Engineer: What kind of surface does this nanobody cover?

Analyst: A mostly helical patch, mixing charged and hydrophobic side chains, on a NifU family protein from Actinomycetota. All structures and binding effects here are computed, not measured.

Engineer: The target sequence is: MLDEATIVLALDEVRSLVQADGGDMELVGLDADSVRLRLVLEGASCEECVMPRDFLEQIALDVLKRNVPGVAAVSIDDPREHPGYVPSEH

The starting binder is: EVQLVESGGGLVQPGGSLTLSCAASGFIFSIAVIAWYRQAPGKKRELVAGVSSRDRTYYMDSVKGRFTISRDNAKNSVYLQMNSLRAEDTAVYYCAASDWLRGGEPYWGQGTLVTVSS

Predicted starting complex, target first:
Amino acid sequence: MLDEATIVLALDEVRSLVQADGGDMELVGLDADSVRLRLVLEGASCEECVMPRDFLEQIALDVLKRNVPGVAAVSIDDPREHPGYVPSEH
Amino acid sequence: EVQLVESGGGLVQPGGSLTLSCAASGFIFSIAVIAWYRQAPGKKRELVAGVSSRDRTYYMDSVKGRFTISRDNAKNSVYLQMNSLRAEDTAVYYCAASDWLRGGEPYWGQGTLVTVSS
């Protein structure tokens, strides 16, 4: 059984990776052994510079497994992969 | 066509050092996230280190402090400096590249073998 408060604390390390580019990461939900996150790009200075979803998922899983026994999977909702996404351009 | 060519693998003694290189072509290197992965026999492929298009680096805990990833956009190349090598670092090392223009699916190189043995 995953504890939300512990997951949120452990996510601080993952959040700081994307916060360096002006983005953020939010907890969306928990399942039995899975953590669902959302990548927030609203504040990012270069949305395309933020690491791809697959890379971020592997980092997040590594961080969460280290800090929270029982985490087996992480999924990230990445708005860059949504239909109609338009990259920032000048 | 996209190509990633790894080089620099070999046999090295414990405590030794190697530098791996990854030469890339066929895509816009300057906006790509580049990573090194490794796969030991009978194990899942695992991320080792990555570098973003803005030179931000990430290392898995197992290699932090011993390995250094870097990129040279002028040469379309990424390097992995591996120091203080241990037997558990023995694996085939793969270079992978990903960018948002292509939906984030990585391109993979063919791999270079690193063997750490006395």

What does the swap Ile31Pro do in the binder's CDR1?

Analyst: The starting binder has no reliable pose, so Ile31's contacts are unknown. The mutant outperforms it in silico and becomes the template, the design that further swaps build on. Proline makes no lasting target contact, but may stiffen the loop.

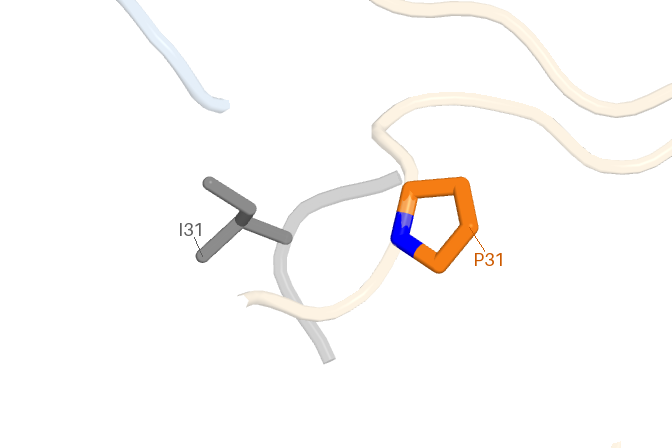
Ile31Pro, with the old side chain gray and the new one orange; target residues, blue in close-ups, are too distant to appear. These views use one predicted model apiece and draw its polar contacts as dashes; the discussion ignores those that don't recur across predictions.

Engineer: And Thr57Leu, in CDR2?

Analyst: Thr57 only grazes target Leu17. Predicted affinity is essentially unchanged, so the template stays. Leucine grazes the same residue, probably too lightly for its extra hydrophobicity to matter.

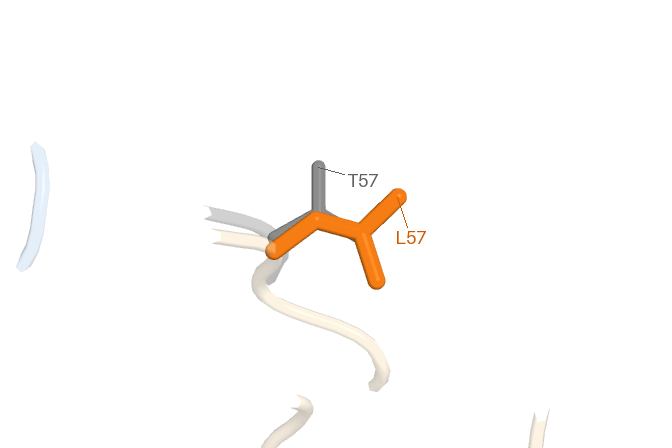
Thr57Leu, with no target residue near enough to draw.

Engineer: What about Gly103Tyr, in CDR3?

Analyst: Gly103's backbone hydrogen-bonds to target Arg53. The mutant comes out behind in the prediction. Tyrosine merely brushes target Glu81, the backbone bond disappears, and binder Ser52 leaves target Met51. Those losses may outweigh new packing between binder Tyr37 and target Phe55.

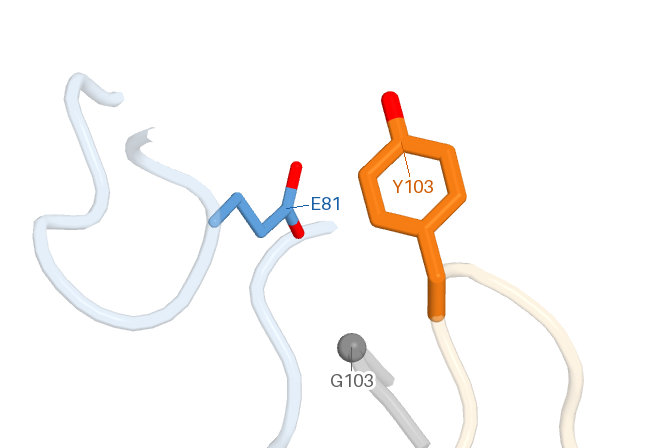
Gly103Tyr near target Glu81, with the old binder overlaid on the new pose.

Engineer: How does Tyr58His fare in CDR2?

Analyst: Tyr58 rests against target Ile59 and hydrogen-bonds to target Asp62. The swap is expected to reduce affinity. Histidine keeps only the Ile59 contact, and its smaller, more polar ring probably covers this helix less well.

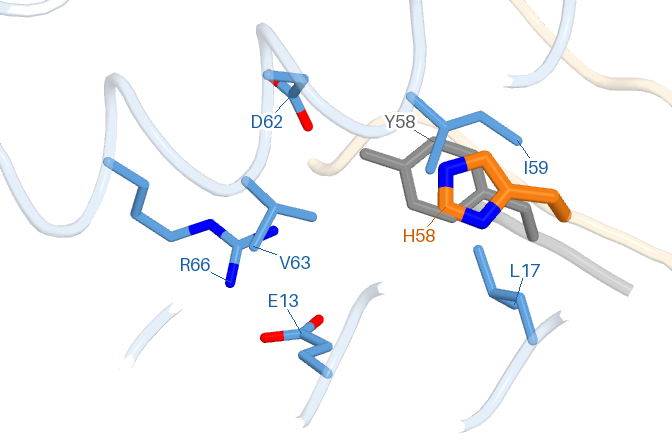
Tyr58His among target residues including Ile59, Asp62 and Val63.

Engineer: And Asp99Val, in CDR3?

Analyst: Asp99 just skims target Pro52. The mutant underperforms in silico and cannot be placed reliably on the target. So faint a contact doesn't explain that; perhaps aspartate supports the loop's shape.

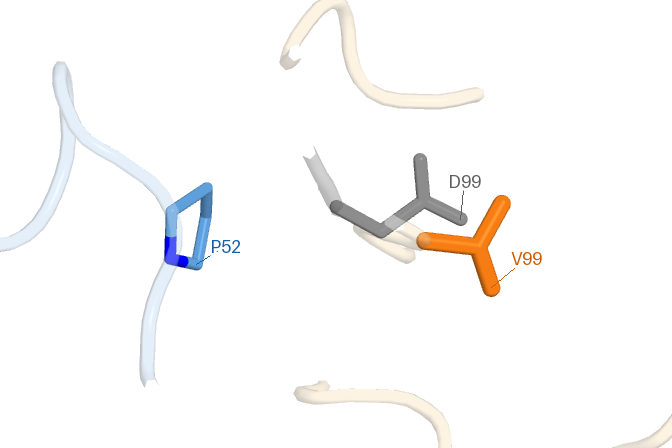
Asp99Val beside target Pro52.

Engineer: What happens with Gly104Arg, further along CDR3?

Analyst: Gly104 lightly touches target Asp54 and Glu81. This mutant falls behind in the prediction. Arginine finds no steady partner, and the binder shifts, gaining contacts with target Ser45 and Asp62 while losing packing at Met51 and Cys49. The loop may need glycine's flexibility.

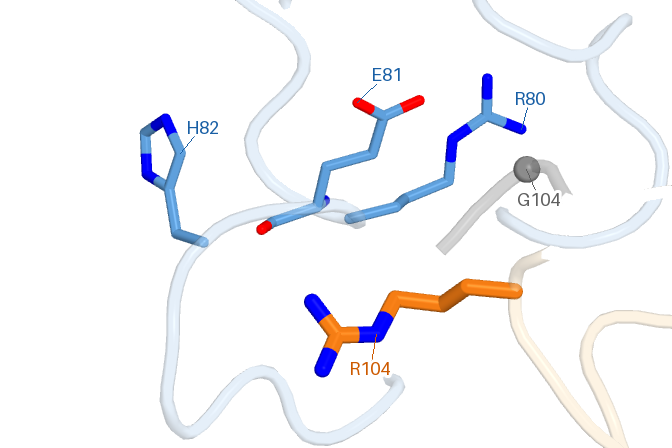
Gly104Arg near target Arg80, Glu81 and His82, with the old binder overlaid on the new pose.

Engineer: What about Val33Ala + Trp100Tyr?

Analyst: Val33, in CDR1, lies against target Met51, Pro52 and Phe55. Trp100, in CDR3, meets target Glu48, Arg80, Tyr85 and Pro87. The pair is expected to enhance affinity and enters the template. Ala33 gives up Met51 and Tyr100 gives up Pro87, but binder Ala96 and Ser98 now reach target Phe55. Smaller side chains may let the binder settle closer, though neither swap can be credited alone.

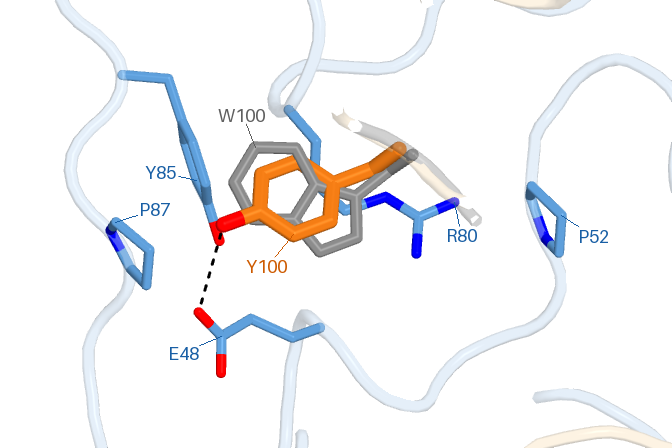
Trp100Tyr with target Glu48, Pro52, Arg80, Tyr85 and Pro87.

Engineer: And Ser53Tyr + Gly104Lys?

Analyst: Ser53, in CDR2, grazes target Cys49, while Gly104 skims target Arg53, Asp54 and Glu81. The mutant comes out far behind in the prediction. Tyrosine packs against Cys49, and lysine lies along Glu81, hydrogen-bonding to its backbone. Despite further gains at target Asp62 and Arg66, binder Ala33, Ser52 and Arg54 lose target Phe55, Met51 and Cys49, respectively. Either swap, or both, could be unseating the binder.

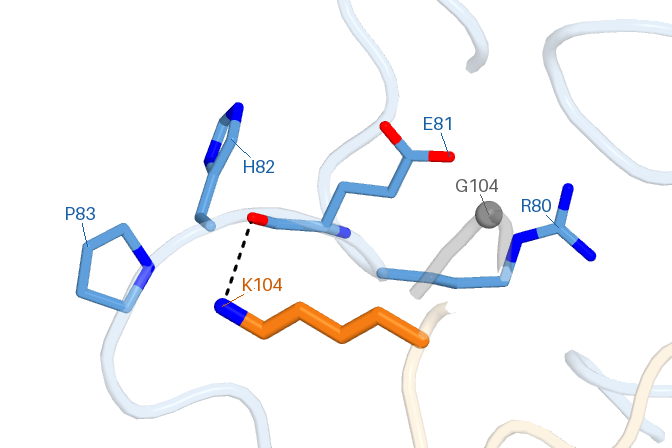
Gly104Lys near target Arg80, Glu81, His82 and Pro83, with the old binder overlaid on the new pose.

Engineer: What does Ser98Glu do in CDR3?

Analyst: Ser98 sits against target Pro52 and Phe55 and hydrogen-bonds to target Asp54. The swap is expected to reduce affinity. Glutamate keeps Pro52 but puts a negative charge beside Asp54, a likely repulsion. Both it and binder Ala96 lose Phe55, although binder Tyr37 gains a hydrogen bond to target Gln58.

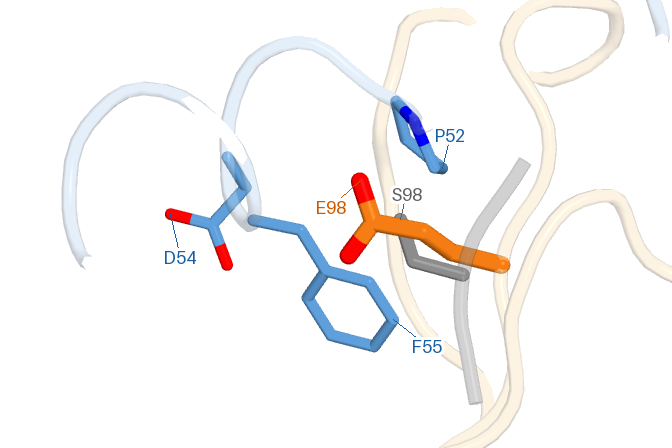
Ser98Glu with target Pro52, Asp54 and Phe55.

Engineer: And Tyr100Phe?

Analyst: Tyr100 contacts target Glu48, Arg80 and Tyr85. In silico, the mutant underperforms by a wide margin. Phenylalanine keeps the first two but trades Tyr85 for target Pro52. This partly charged site seems to prefer a ring bearing a polar group.

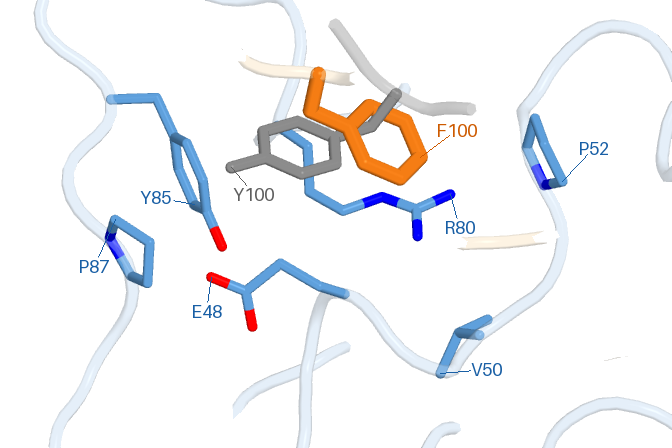
Tyr100Phe among target residues including Glu48, Pro52, Arg80 and Tyr85.

Engineer: How about Arg54Ser, in CDR2?

Analyst: Binder Arg54 leans on target Cys49. The mutant comes out ahead in the prediction and is the new template. Serine instead hydrogen-bonds to target Asp21, suggesting that a short polar group fits here better than a long, flexible one.

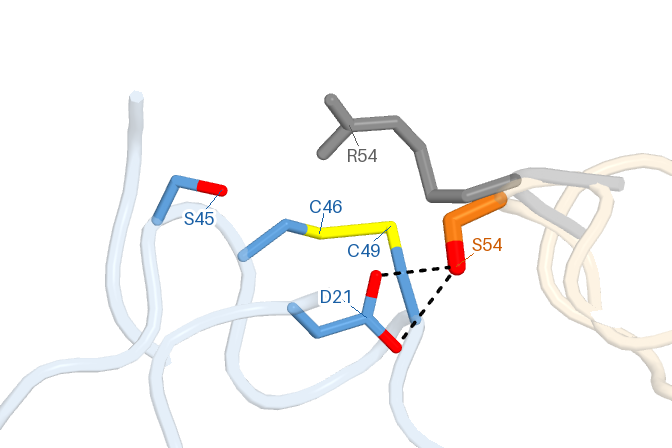
Arg54Ser with target Asp21, Ser45, Cys46 and Cys49.

Engineer: And next door, Ser53Arg?

Analyst: Ser53 has only glancing contact with target Glu48 and Cys49. The mutant underperforms in silico. Arginine packs against both and forms a salt bridge with Glu48, while binder Ala32 and Tyr37 also gain packing. However, binder Arg56 loses its packing against target Asp21, so the added bulk may displace CDR2.

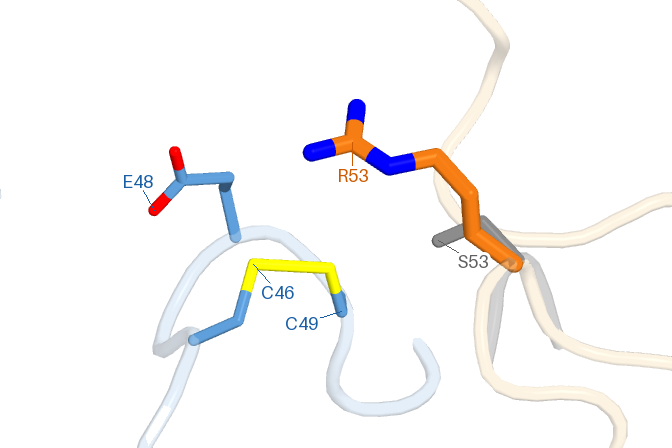
Ser53Arg with target Cys46, Glu48 and Cys49.

Engineer: What does Gly104Arg do on this template?

Analyst: Here Gly104 just brushes target Asp54. The swap is expected to reduce affinity sharply. Arginine's backbone bonds to target Arg53, but binder Gly103 loses its own bond there, and binder Arg56 loses packing against target Asp21. Gains at target Pro52 and Asp62 apparently cannot offset a rearranged loop.

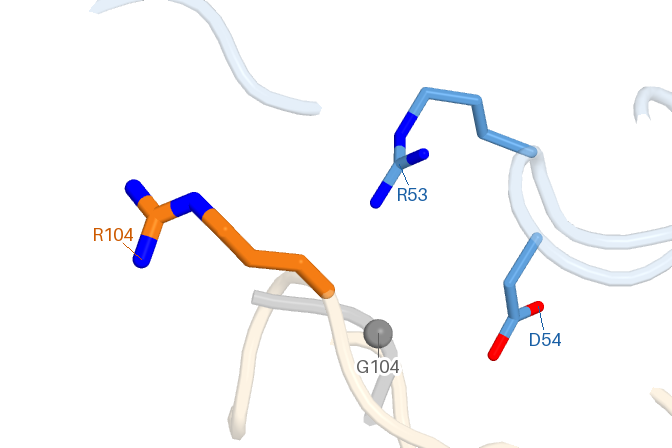
Gly104Arg with target Arg53 and Asp54.

Engineer: What about Ser53Ile?

Analyst: Ser53 still skims target Glu48 and Cys49. The prediction puts this mutant behind. Isoleucine packs against Cys49, and binder Tyr37 reaches target Phe55. Those gains don't explain the result, though the position may simply favor a small residue.

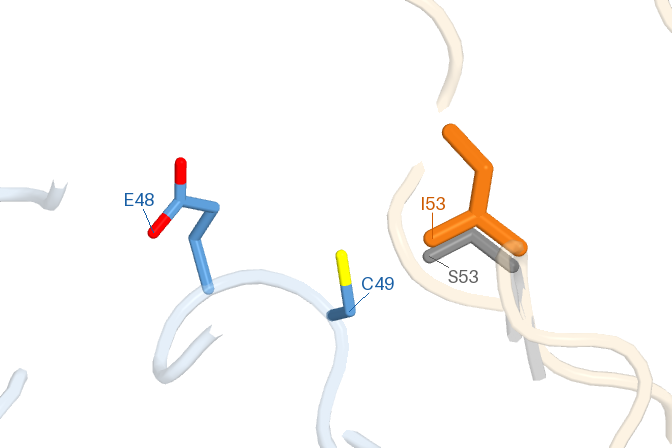
Ser53Ile with target Glu48 and Cys49.

Engineer: And Arg56Met + Ser98Arg?

Analyst: Arg56, in CDR2, lies against target Ala20 and Asp21, hydrogen-bonding to the former's backbone and salt-bridging the latter. Ser98 meets target Pro52, Asp54 and Phe55. The pair underperforms heavily in silico. Methionine touches target Leu17 and Ala20 without those polar bonds. Arg98 forms salt bridges with target Asp54 and Glu81, but approaches the target's positive Arg53 and leaves Phe55. Binder Ala33 slips from target Pro52 and Phe55 to Met51, and binder Tyr100 loses target Tyr85. Lost bonds and crowding may both contribute; the swaps cannot be separated.

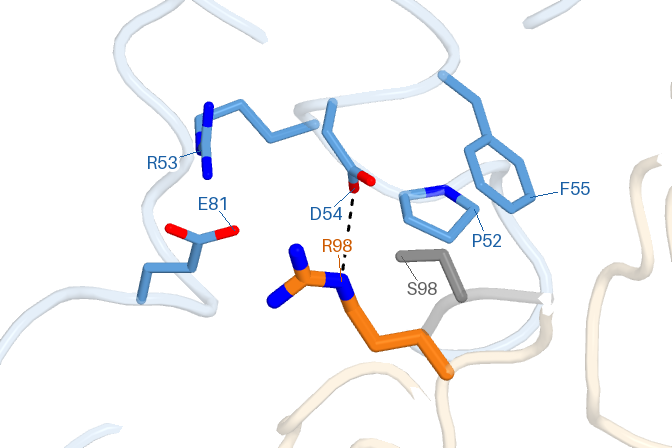
Ser98Arg with target Pro52, Arg53, Asp54, Phe55 and Glu81.

Engineer: How does Gly103Lys fare?

Analyst: Gly103 holds target Arg53 through a backbone hydrogen bond. The swap is expected to enhance affinity and joins the template. Unlike tyrosine, lysine preserves that bond and packs against target Glu81, whose negative charge probably suits it. Binder Tyr37 also gains target Phe55.

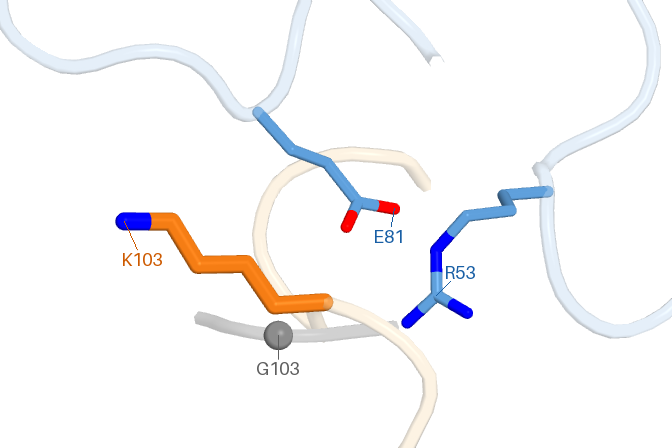
Gly103Lys with target Arg53 and Glu81.

Engineer: And Tyr58Trp?

Analyst: Tyr58 covers target Ile59 and Val63 and hydrogen-bonds to target Asp62. The prediction comes out about level, so tyrosine stays. Tryptophan packs against Ile59 and Asp62 without the bond. Its broad ring may compensate where histidine's cannot.

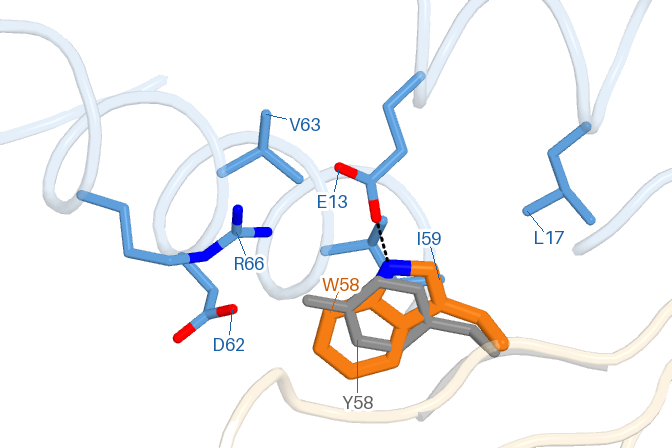
Tyr58Trp among target residues including Ile59, Asp62 and Val63.

Engineer: Which design leads overall?

Analyst: The one carrying Ile31Pro + Val33Ala + Arg54Ser + Trp100Tyr + Gly103Lys. It far outperforms the start in silico, with a confidently modelled interface. Its sequence is: EVQLVESGGGLVQPGGSLTLSCAASGFIFSPAAIAWYRQAPGKKRELVAGVSSSDRTYYMDSVKGRFTISRDNAKNSVYLQMNSLRAEDTAVYYCAASDYLRKGEPYWGQGTLVTVSS

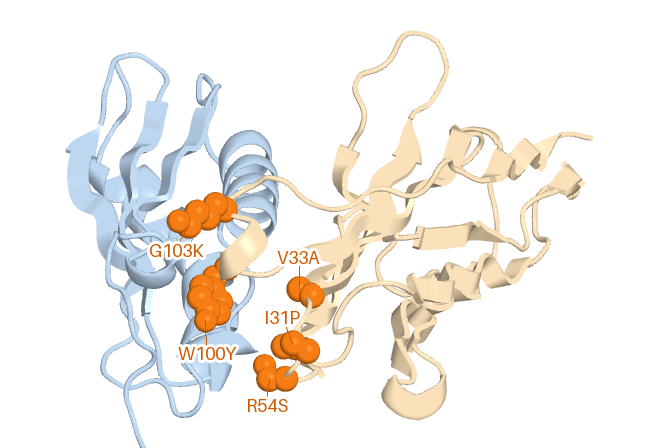
The final complex, with the target pale blue, the binder pale orange and changed side chains as orange spheres.

Engineer: So what does this target want from a binder?

Analyst: The predictions favor small residues around target Pro52 and Phe55: binder Ala33, Ala35, Ala96 and Ser98, with Tyr37 alongside. They favor a large aromatic at binder position 58, over target Ile59, and tyrosine at 100, which in the final model hydrogen-bonds to target Glu48. Polar contacts surround this packing, with binder Ser54 and Arg56 engaging target Asp21, and binder Lys103 engaging target Arg53 and Glu81. Binder Pro31 seems to help indirectly.

On the binder, they disfavor bulk at 53, long charged residues at 98, arginine in place of Gly104, histidine at 58, valine at 99, phenylalanine at 100 and tyrosine at 103. Even a new salt bridge can accompany lower predicted affinity when existing contacts are disturbed.